The target is a phage envelope protein from Dysgonomonas. Its site is a patch of helices, loops and a few strand residues, offering both aromatic and charged side chains to the binder, an antibody Fv.

Target sequence: MFTLREIEDAHSKVKSGVDFPQYIRDLIAMGISRYSIYVNDGHAEYIGNEGHTVFSEAEYEKLHVISDADINKFREYLKAHQQGRTNYFTFCENSAETGIYKWEIDTANKTCIYYDSFGNFVLEEKIPK

Starting binder: VH: EVQLVQSGAEVKKPGESLKISCKGSGYTFTDYFIAWVRQMPGKGLEWMGMIYPDNSDTRYSPSFQGQVTISADKSITTAYLQWSSLKASDTAMYYCARAEFFGLWITDYWGQGTLVTVSS VL: DIVMTQTPLSSPVTLGQPASISCRSSQSLRLSLRTYALSWLQQRPGQPPRLLIYKGSTRDSGVPDRFSGSGAGTDFTLKISRVEAEDVGVYYCMQNNELPLTFGGGTKVEIK

Computed backbone of the complex, before any changes:
Amino acid sequence: MFTLREIEDAHSKVKSGVDFPQYIRDLIAMGISRYSIYVNDGHAEYIGNEGHTVFSEAEYEKLHVISDADINKFREYLKAHQQGRTNYFTFCENSAETGIYKWEIDTANKTCIYYDSFGNFVLEEKIPK
Amino acid sequence: EVQLVQSGAEVKKPGESLKISCKGSGYTFTDYFIAWVRQMPGKGLEWMGMIYPDNSDTRYSPSFQGQVTISADKSITTAYLQWSSLKASDTAMYYCARAEFFGLWITDYWGQGTLVTVSS
Amino acid sequence: DIVMTQTPLSSPVTLGQPASISCRSSQSLRLSLRTYALSWLQQRPGQPPRLLIYKGSTRDSGVPDRFSGSGAGTDFTLKISRVEAEDVGVYYCMQNNELPLTFGGGTKVEIK
Repeated sequence: MFTLREIEDAHSKVKSGVDFPQYIRDLIAMGISRYSIYVNDGHAEYIGNEGHTVFSEAEYEKLHVISDADINKFREYLKAHQQGRTNYFTFCENSAETGIYKWEIDTANKTCIYYDSFGNFVLEEKIPK
Repeated sequence: EVQLVQSGAEVKKPGESLKISCKGSGYTFTDYFIAWVRQMPGKGLEWMGMIYPDNSDTRYSPSFQGQVTISADKSITTAYLQWSSLKASDTAMYYCARAEFFGLWITDYWGQGTLVTVSS
Repeated sequence: DIVMTQTPLSSPVTLGQPASISCRSSQSLRLSLRTYALSWLQQRPGQPPRLLIYKGSTRDSGVPDRFSGSGAGTDFTLKISRVEAEDVGVYYCMQNNELPLTFGGGTKVEIK
């Protein structure tokens, strides 16, 4: 069964986006089928085969996630972040302010889905292979 | 092995044009930005701007906007820094560096530098 | 623009002894609890800069383990546990948080 330490060790090898596909392959090799990042405090939930689950610690002081998602504004913030105009924490703040509660990576399908606080689908992206 | 190889030293007069180059090898050139960094004699480092060669997305430091042109030719894996009219204050060492954004900017490999001397 | 302030300007060190270099940013560089948008570069005499540390504390490939980065928020430190002759040069911190990318003023490490 995979541990938080093994995940952290694999993640430590990621210097840039070019390293990300190998990180996903490492997670798959550990038996991790998906993971979520929770916007309110930045913690991760890693979910494996047979329901084994590992949580990371909070990464920042809690943010208030608004209940009404603003998809158009979120798309603007997401684009700005992907263009390198905002750092990761600023993107988390922007996500909270536009109603994004979490995003979930499916390691096999290589998708990222953004959800609101009611669990509703907001946006899907493909992760480059 | 990732390498950034820059063109040779230049001695120029004020008012002349100049284009210096940075050739990347050992990696997929179009996956990364190429940044340009100035180091004036005896001074620290200054980020001038960068280009993503795949689509020519070009970003300039406000201090250098309009002062230089950054370009790339992805077919020969080469980035360029260009002046239309050099000034004596452009005398400096110029480095290229490979950069990528993934939650933050990372600059991991640097070229050997191109010394530009501008004097009357 | 994020201002990076680096001290000392010069760090003469006896061979085999530790060196410590400080860097302060004008705003937080926090990415997570343990990582920061801060790099350390080494520039040996007559050579280009070389990446040593990224994300505040992660050594780049091929960097000896005598180099370590630490710090949080706005205050960061590069330590060399046992200075060797090859460590002579100028060390720069660089914030990787936002454009324009900005650098500290540099610290010259030299053998006394």

Every structure and outcome here comes from computation, with no affinity actually measured. Residues marked heavy or light belong to the antibody, and all others to the target. Numbering runs sequentially along each chain. Each candidate is made from and compared with the reference, the best design so far.

## Candidate 1

Is heavy Phe101Leu predicted to be deleterious to binding? Yes, severely. In the starting design, this CDR-H3 phenylalanine rests against target His81 and Gly84. With leucine, the antibody cannot be placed reliably on the target. A flat ring probably covers the histidine and the exposed glycine backbone better than a smaller, branched side chain can.

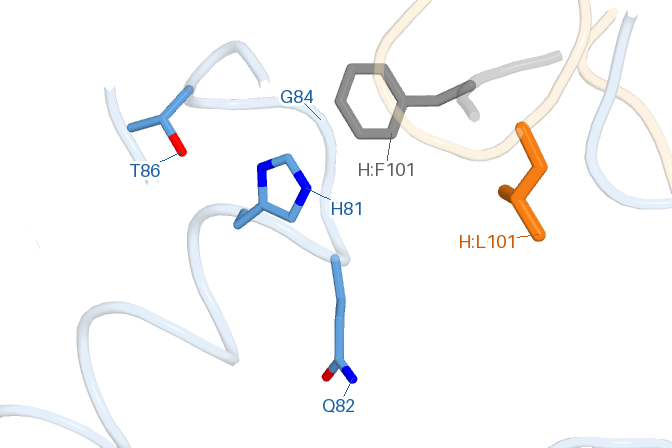
Heavy Phe101Leu laid onto the earlier pose, with the old side chain gray, the new one orange, and target His81, Gln82, Gly84 and Thr86 blue. Throughout, dashed lines are the polar contacts of just the one model drawn; the text follows the consensus of the predictions, so the two can differ.

## Candidate 2

Is the light Leu33Asp variant expected to keep, gain or lose binding? It is likely to lose a great deal. The CDR-L1 leucine lies against target Glu59, and their backbones share a hydrogen bond. The variant has no dependable pose, plausibly because aspartate removes a nonpolar surface and puts one negative charge beside another.

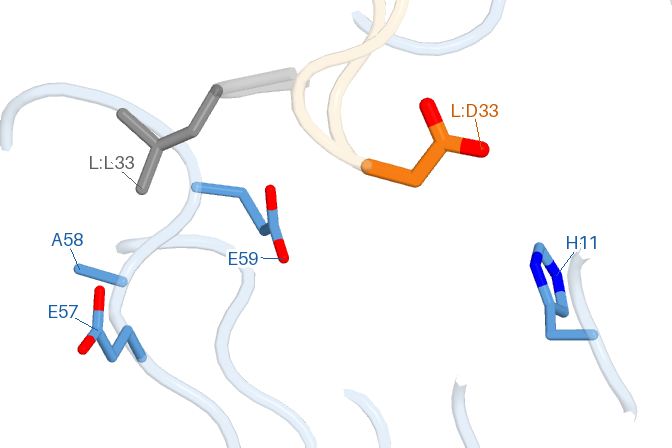
Light Leu33Asp laid onto the earlier pose, near target His11, Glu57, Ala58 and Glu59.

## Candidate 3

Does heavy Arg59Asn give better predicted affinity than the reference has? No, about equal, so the reference stays. The CDR-H2 arginine touches target Gln83 and hydrogen-bonds to its backbone, but sits near the like-charged Arg85. Asparagine makes no lasting contact, and light Arg34 loses its salt bridge to target Glu57. Relief from repulsion may offset these losses.

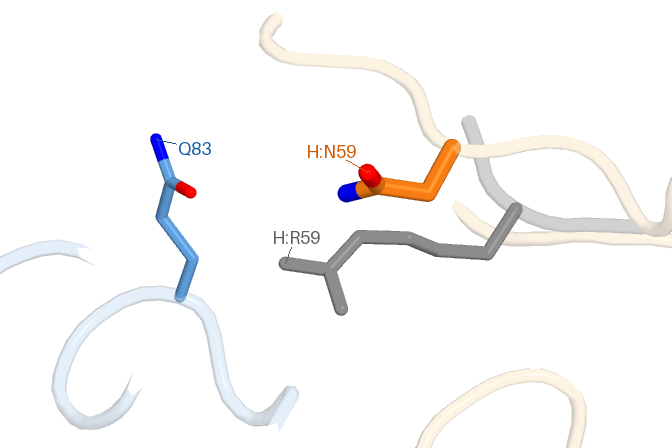
Heavy Arg59Asn beside target Gln83.

## Candidate 4

What does light Ser32Lys do to modelled binding? It greatly enhances it. Serine in this CDR-L1 position touches only target Glu59, whereas lysine also reaches Tyr88. No salt bridge to Glu59 appears, so the benefit may come from a larger side chain filling spare room. This candidate becomes the reference.

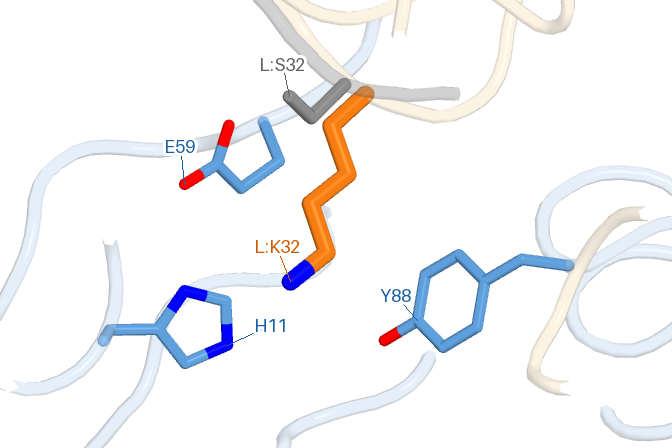
Light Ser32Lys with target His11, Glu59 and Tyr88.

## Candidate 5

What is the expected affinity change for heavy Phe102Trp/Gly103Tyr? A large decrease. In CDR-H3, heavy Phe102 nestles against target Ser16, Gly17 and Phe20, while heavy Gly103 makes a backbone hydrogen bond with target Tyr88. Enlarging both leaves no trustworthy bound arrangement. Crowding is a reasonable guess, though neither mutation can be blamed separately.

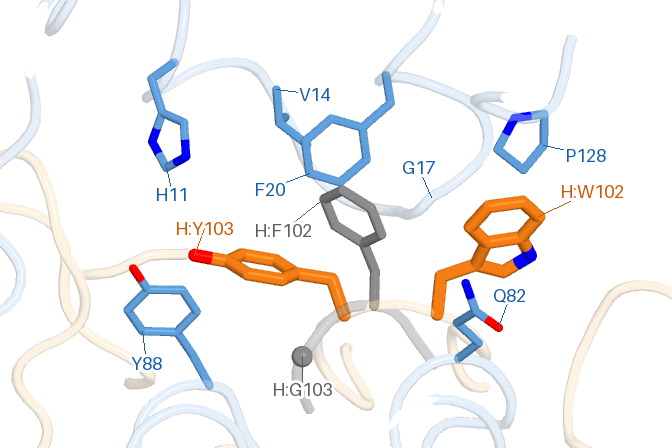
Heavy Phe102Trp/Gly103Tyr amid target residues including Val14, Gly17, Phe20 and Tyr88.

## Candidate 6

Is heavy Arg59Leu/Trp105Leu deleterious to predicted binding? Yes, strongly. Heavy Arg59 hydrogen-bonds to the backbone of target Gln83, and heavy Trp105, in CDR-H3, both covers target Gly84 and bonds to its backbone. Leucine side chains can supply neither bond, and the variant's placement is uncertain. Since asparagine is tolerated at heavy 59, suspicion leans toward the missing tryptophan.

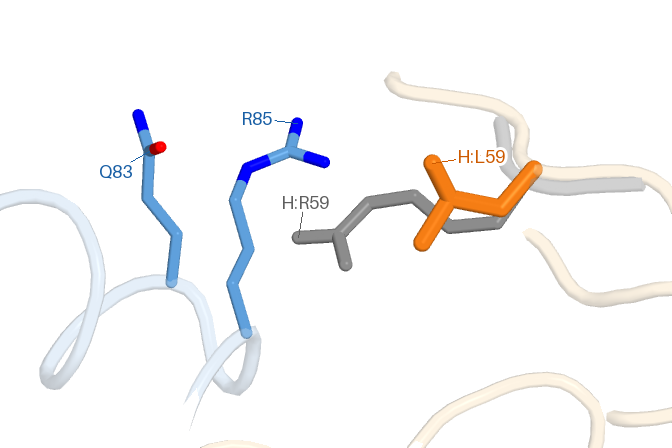
Heavy Arg59Leu laid onto the earlier pose, beside target Gln83 and Arg85.

## Candidate 7

Should heavy Asp108Gln be expected to keep, gain or lose binding? It is likely to lose binding. In the reference, this CDR-H3 aspartate forms a salt bridge with target Lys15. Glutamine still touches the lysine and hydrogen-bonds to it, but a neutral amide apparently cannot make up for the charge pairing.

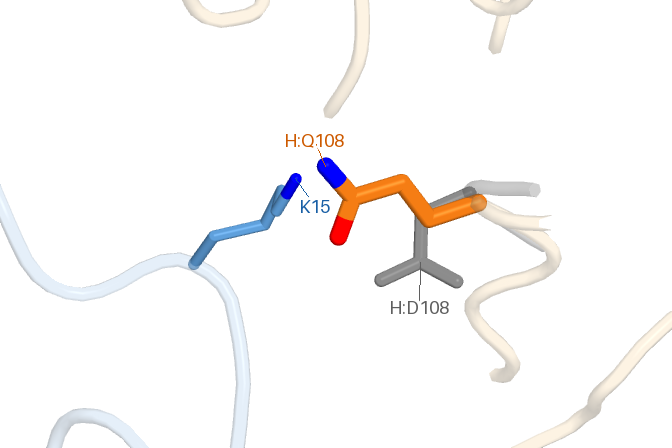
Heavy Asp108Gln beside target Lys15.

## Candidate 8

Does heavy Tyr32Trp/Gly103Met improve on the reference's computed affinity? No, it is far poorer. Heavy Tyr32, in CDR-H1, leans on target Val18, and heavy Gly103 pairs backbones with target Tyr88. No convincing pose emerges after the change. As in candidate 5, the loop may lack room for a side chain at heavy 103, but a second mutation again clouds the cause.

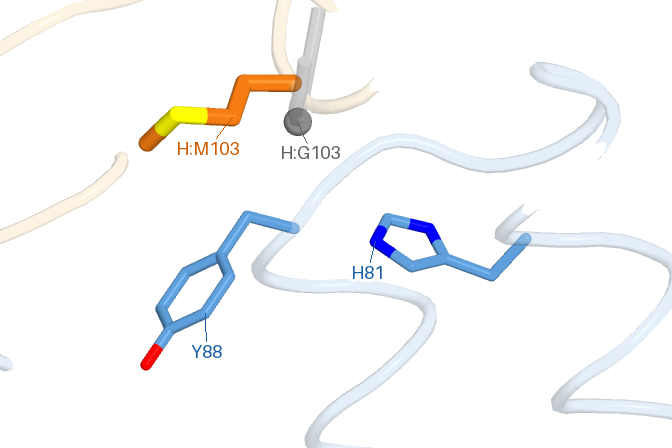
Heavy Gly103Met with target His81 and Tyr88.

## Candidate 9

How does light Leu31Phe/Tyr54Thr affect predicted binding? It impairs it. Phenylalanine keeps the CDR-L1 leucine's contacts with target Asn87 and Tyr88, while threonine gives up the framework tyrosine's contact with Lys15. The heavy Asp108 salt bridge to that lysine also disappears, amid other gains and losses. A looser hold on target Lys15 could explain the decline, although the mutations are not tested apart.

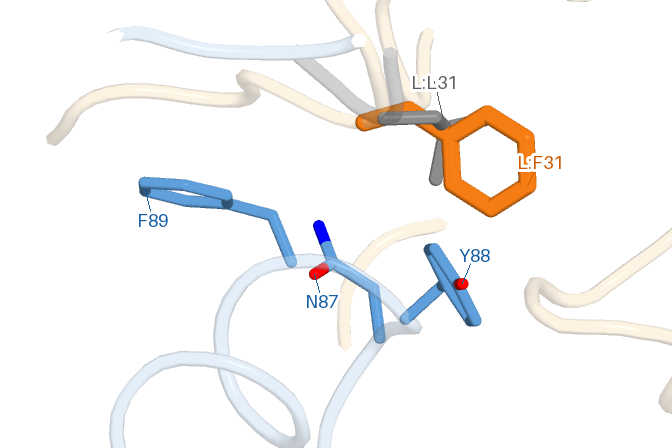
Light Leu31Phe with target Asn87, Tyr88 and Phe89.

## Candidate 10

What affinity change is expected from heavy Trp105Leu alone? A steep decrease. Without the indole that lies over target Gly84 and bonds to its backbone, the antibody finds no well-defined position. This mutation is therefore enough to produce a loss like that of candidate 6, probably because leucine cannot match the ring's broad surface.

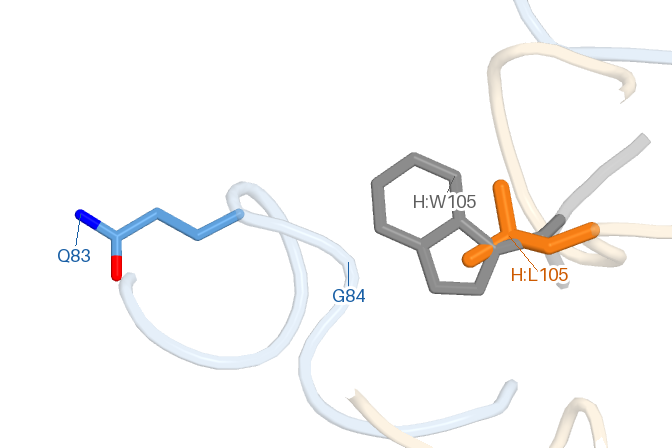
Heavy Trp105Leu with target Gln83 and Gly84.

## Candidate 11

Is heavy Tyr32Phe/light Lys32His predicted to be deleterious? No, it is highly advantageous, and this candidate becomes the reference. Heavy Phe32 lacks the tyrosine's steady contact with target Val18. Light His32 leaves target Glu59, keeps Tyr88, adds His11 and Ile37, and hydrogen-bonds to Tyr46. A polar ring seems suited to these partly aromatic surroundings.

The pose also shifts. Heavy Asp57 gains a salt bridge with target Arg85, while heavy Glu100, Gly103 and Trp105 each lose a hydrogen bond to the target backbone. The gain cannot be assigned to either mutation alone.

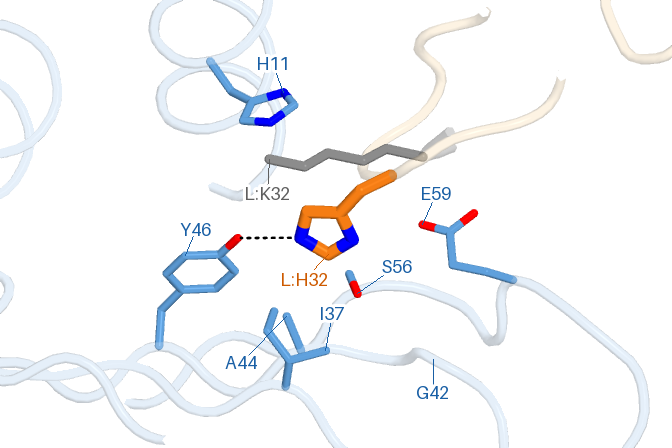
Light Lys32His, with the old binder laid onto the new pose, among target residues including His11, Ile37, Tyr46 and Glu59.

## Candidate 12

Is heavy Arg59Trp/Trp105Tyr expected to keep, gain or lose binding? A large loss is likely. Heavy Trp59 still touches target Arg85 but lacks the arginine's bond to Gln83. Heavy Tyr105 hydrogen-bonds to the backbone of target Gly84 without covering it as tryptophan does. Light Arg30 also loses its salt bridge to target Glu59. Any of these losses may contribute.

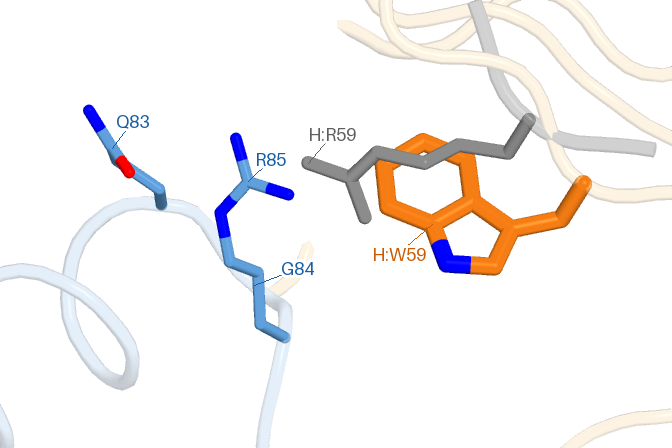
Heavy Arg59Trp with target Gln83, Gly84 and Arg85.

## Candidate 13

Does heavy Phe33Asn/light Tyr54Lys give better modelled affinity than the reference has? No, much poorer. Heavy Phe33, in CDR-H1, only grazes target Gln83, whereas light Tyr54 lies along target Lys15 and bonds to the Lys13 backbone. The variant's pose is unresolved. A new lysine near those two may be repelled, and losing the phenylalanine could unsettle the antibody's own loops.

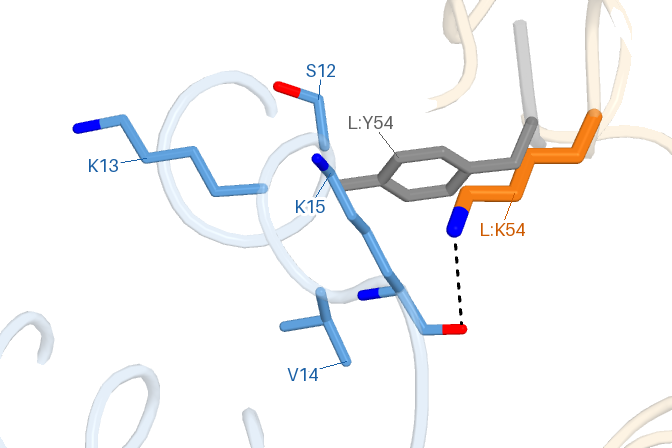
Light Tyr54Lys with target Ser12, Lys13, Val14 and Lys15.

## Candidate 14

What does heavy Phe33Leu/Arg59Tyr do to computed binding? It sharply impairs it. Leucine loses the faint contact with target Gln83, while tyrosine drops the bond to that residue's backbone and merely brushes Arg85. Despite some new contacts elsewhere, light Arg30 parts from target Glu59, and light Asn97 from target Asn87. The contacts do not reveal which mutation matters more.

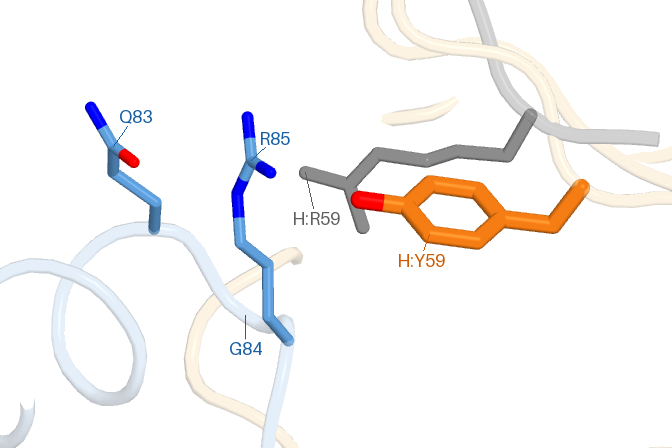
Heavy Arg59Tyr with target Gln83, Gly84 and Arg85.

## Candidate 15

What is the expected affinity change for light His32Met/Arg34Asn? None to speak of, so the reference stays. Methionine trades all the histidine's contacts for one with target Glu59. Nearby in CDR-L1, asparagine replaces a salt bridge to target Glu8 with a hydrogen bond. The contacts do not explain the tie, which suggests that histidine is not uniquely suitable here.

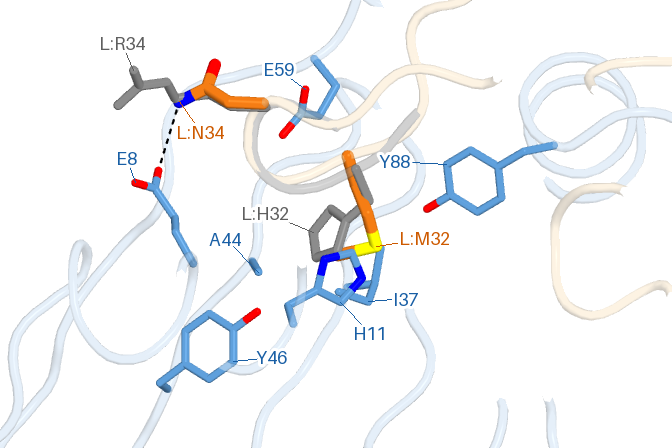
Light His32Met/Arg34Asn among target residues including Glu8, His11, Tyr46, Glu59 and Tyr88.

## What the predictions favor

The best design is candidate 11, which carries heavy Tyr32Phe/light Ser32His relative to the starting binder and is predicted to bind far better.

Final binder: VH: EVQLVQSGAEVKKPGESLKISCKGSGYTFTDFFIAWVRQMPGKGLEWMGMIYPDNSDTRYSPSFQGQVTISADKSITTAYLQWSSLKASDTAMYYCARAEFFGLWITDYWGQGTLVTVSS VL: DIVMTQTPLSSPVTLGQPASISCRSSQSLRLHLRTYALSWLQQRPGQPPRLLIYKGSTRDSGVPDRFSGSGAGTDFTLKISRVEAEDVGVYYCMQNNELPLTFGGGTKVEIK

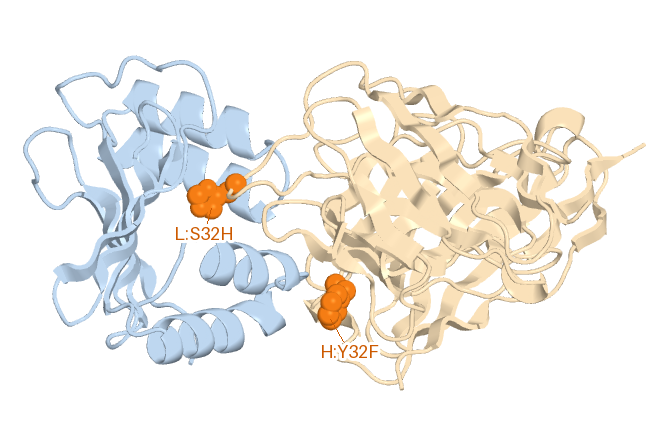
The whole final complex, with the target pale blue, the binder pale orange, and side chains that differ from the start as orange spheres.

The predictions favor an aromatic CDR-H3. Heavy Phe101 and Trp105 cover the area around target Gly84, and leucine is a poor substitute for either. Heavy Phe102, against target Phe20, and heavy Gly103 also seem best left unenlarged, though that evidence comes from paired mutations.

The clearest room for gain is at light 32, where designs with lysine, histidine or methionine all outrank the serine-bearing start, although only lysine is tested alone. Next door, light 33 favors leucine over aspartate.

Around target Lys15, the favored partners are acidic or aromatic. The final design uses light Asp60 and light Tyr54, and in the earlier pose heavy 108 prefers aspartate to glutamine. Heavy 59 tolerates asparagine in the starting design, but every pair placing leucine or an aromatic residue there fares badly. Overall, the predictions argue against shrinking the CDR-H3 rings, crowding that loop, or bringing like charges toward target Glu59 and Lys15.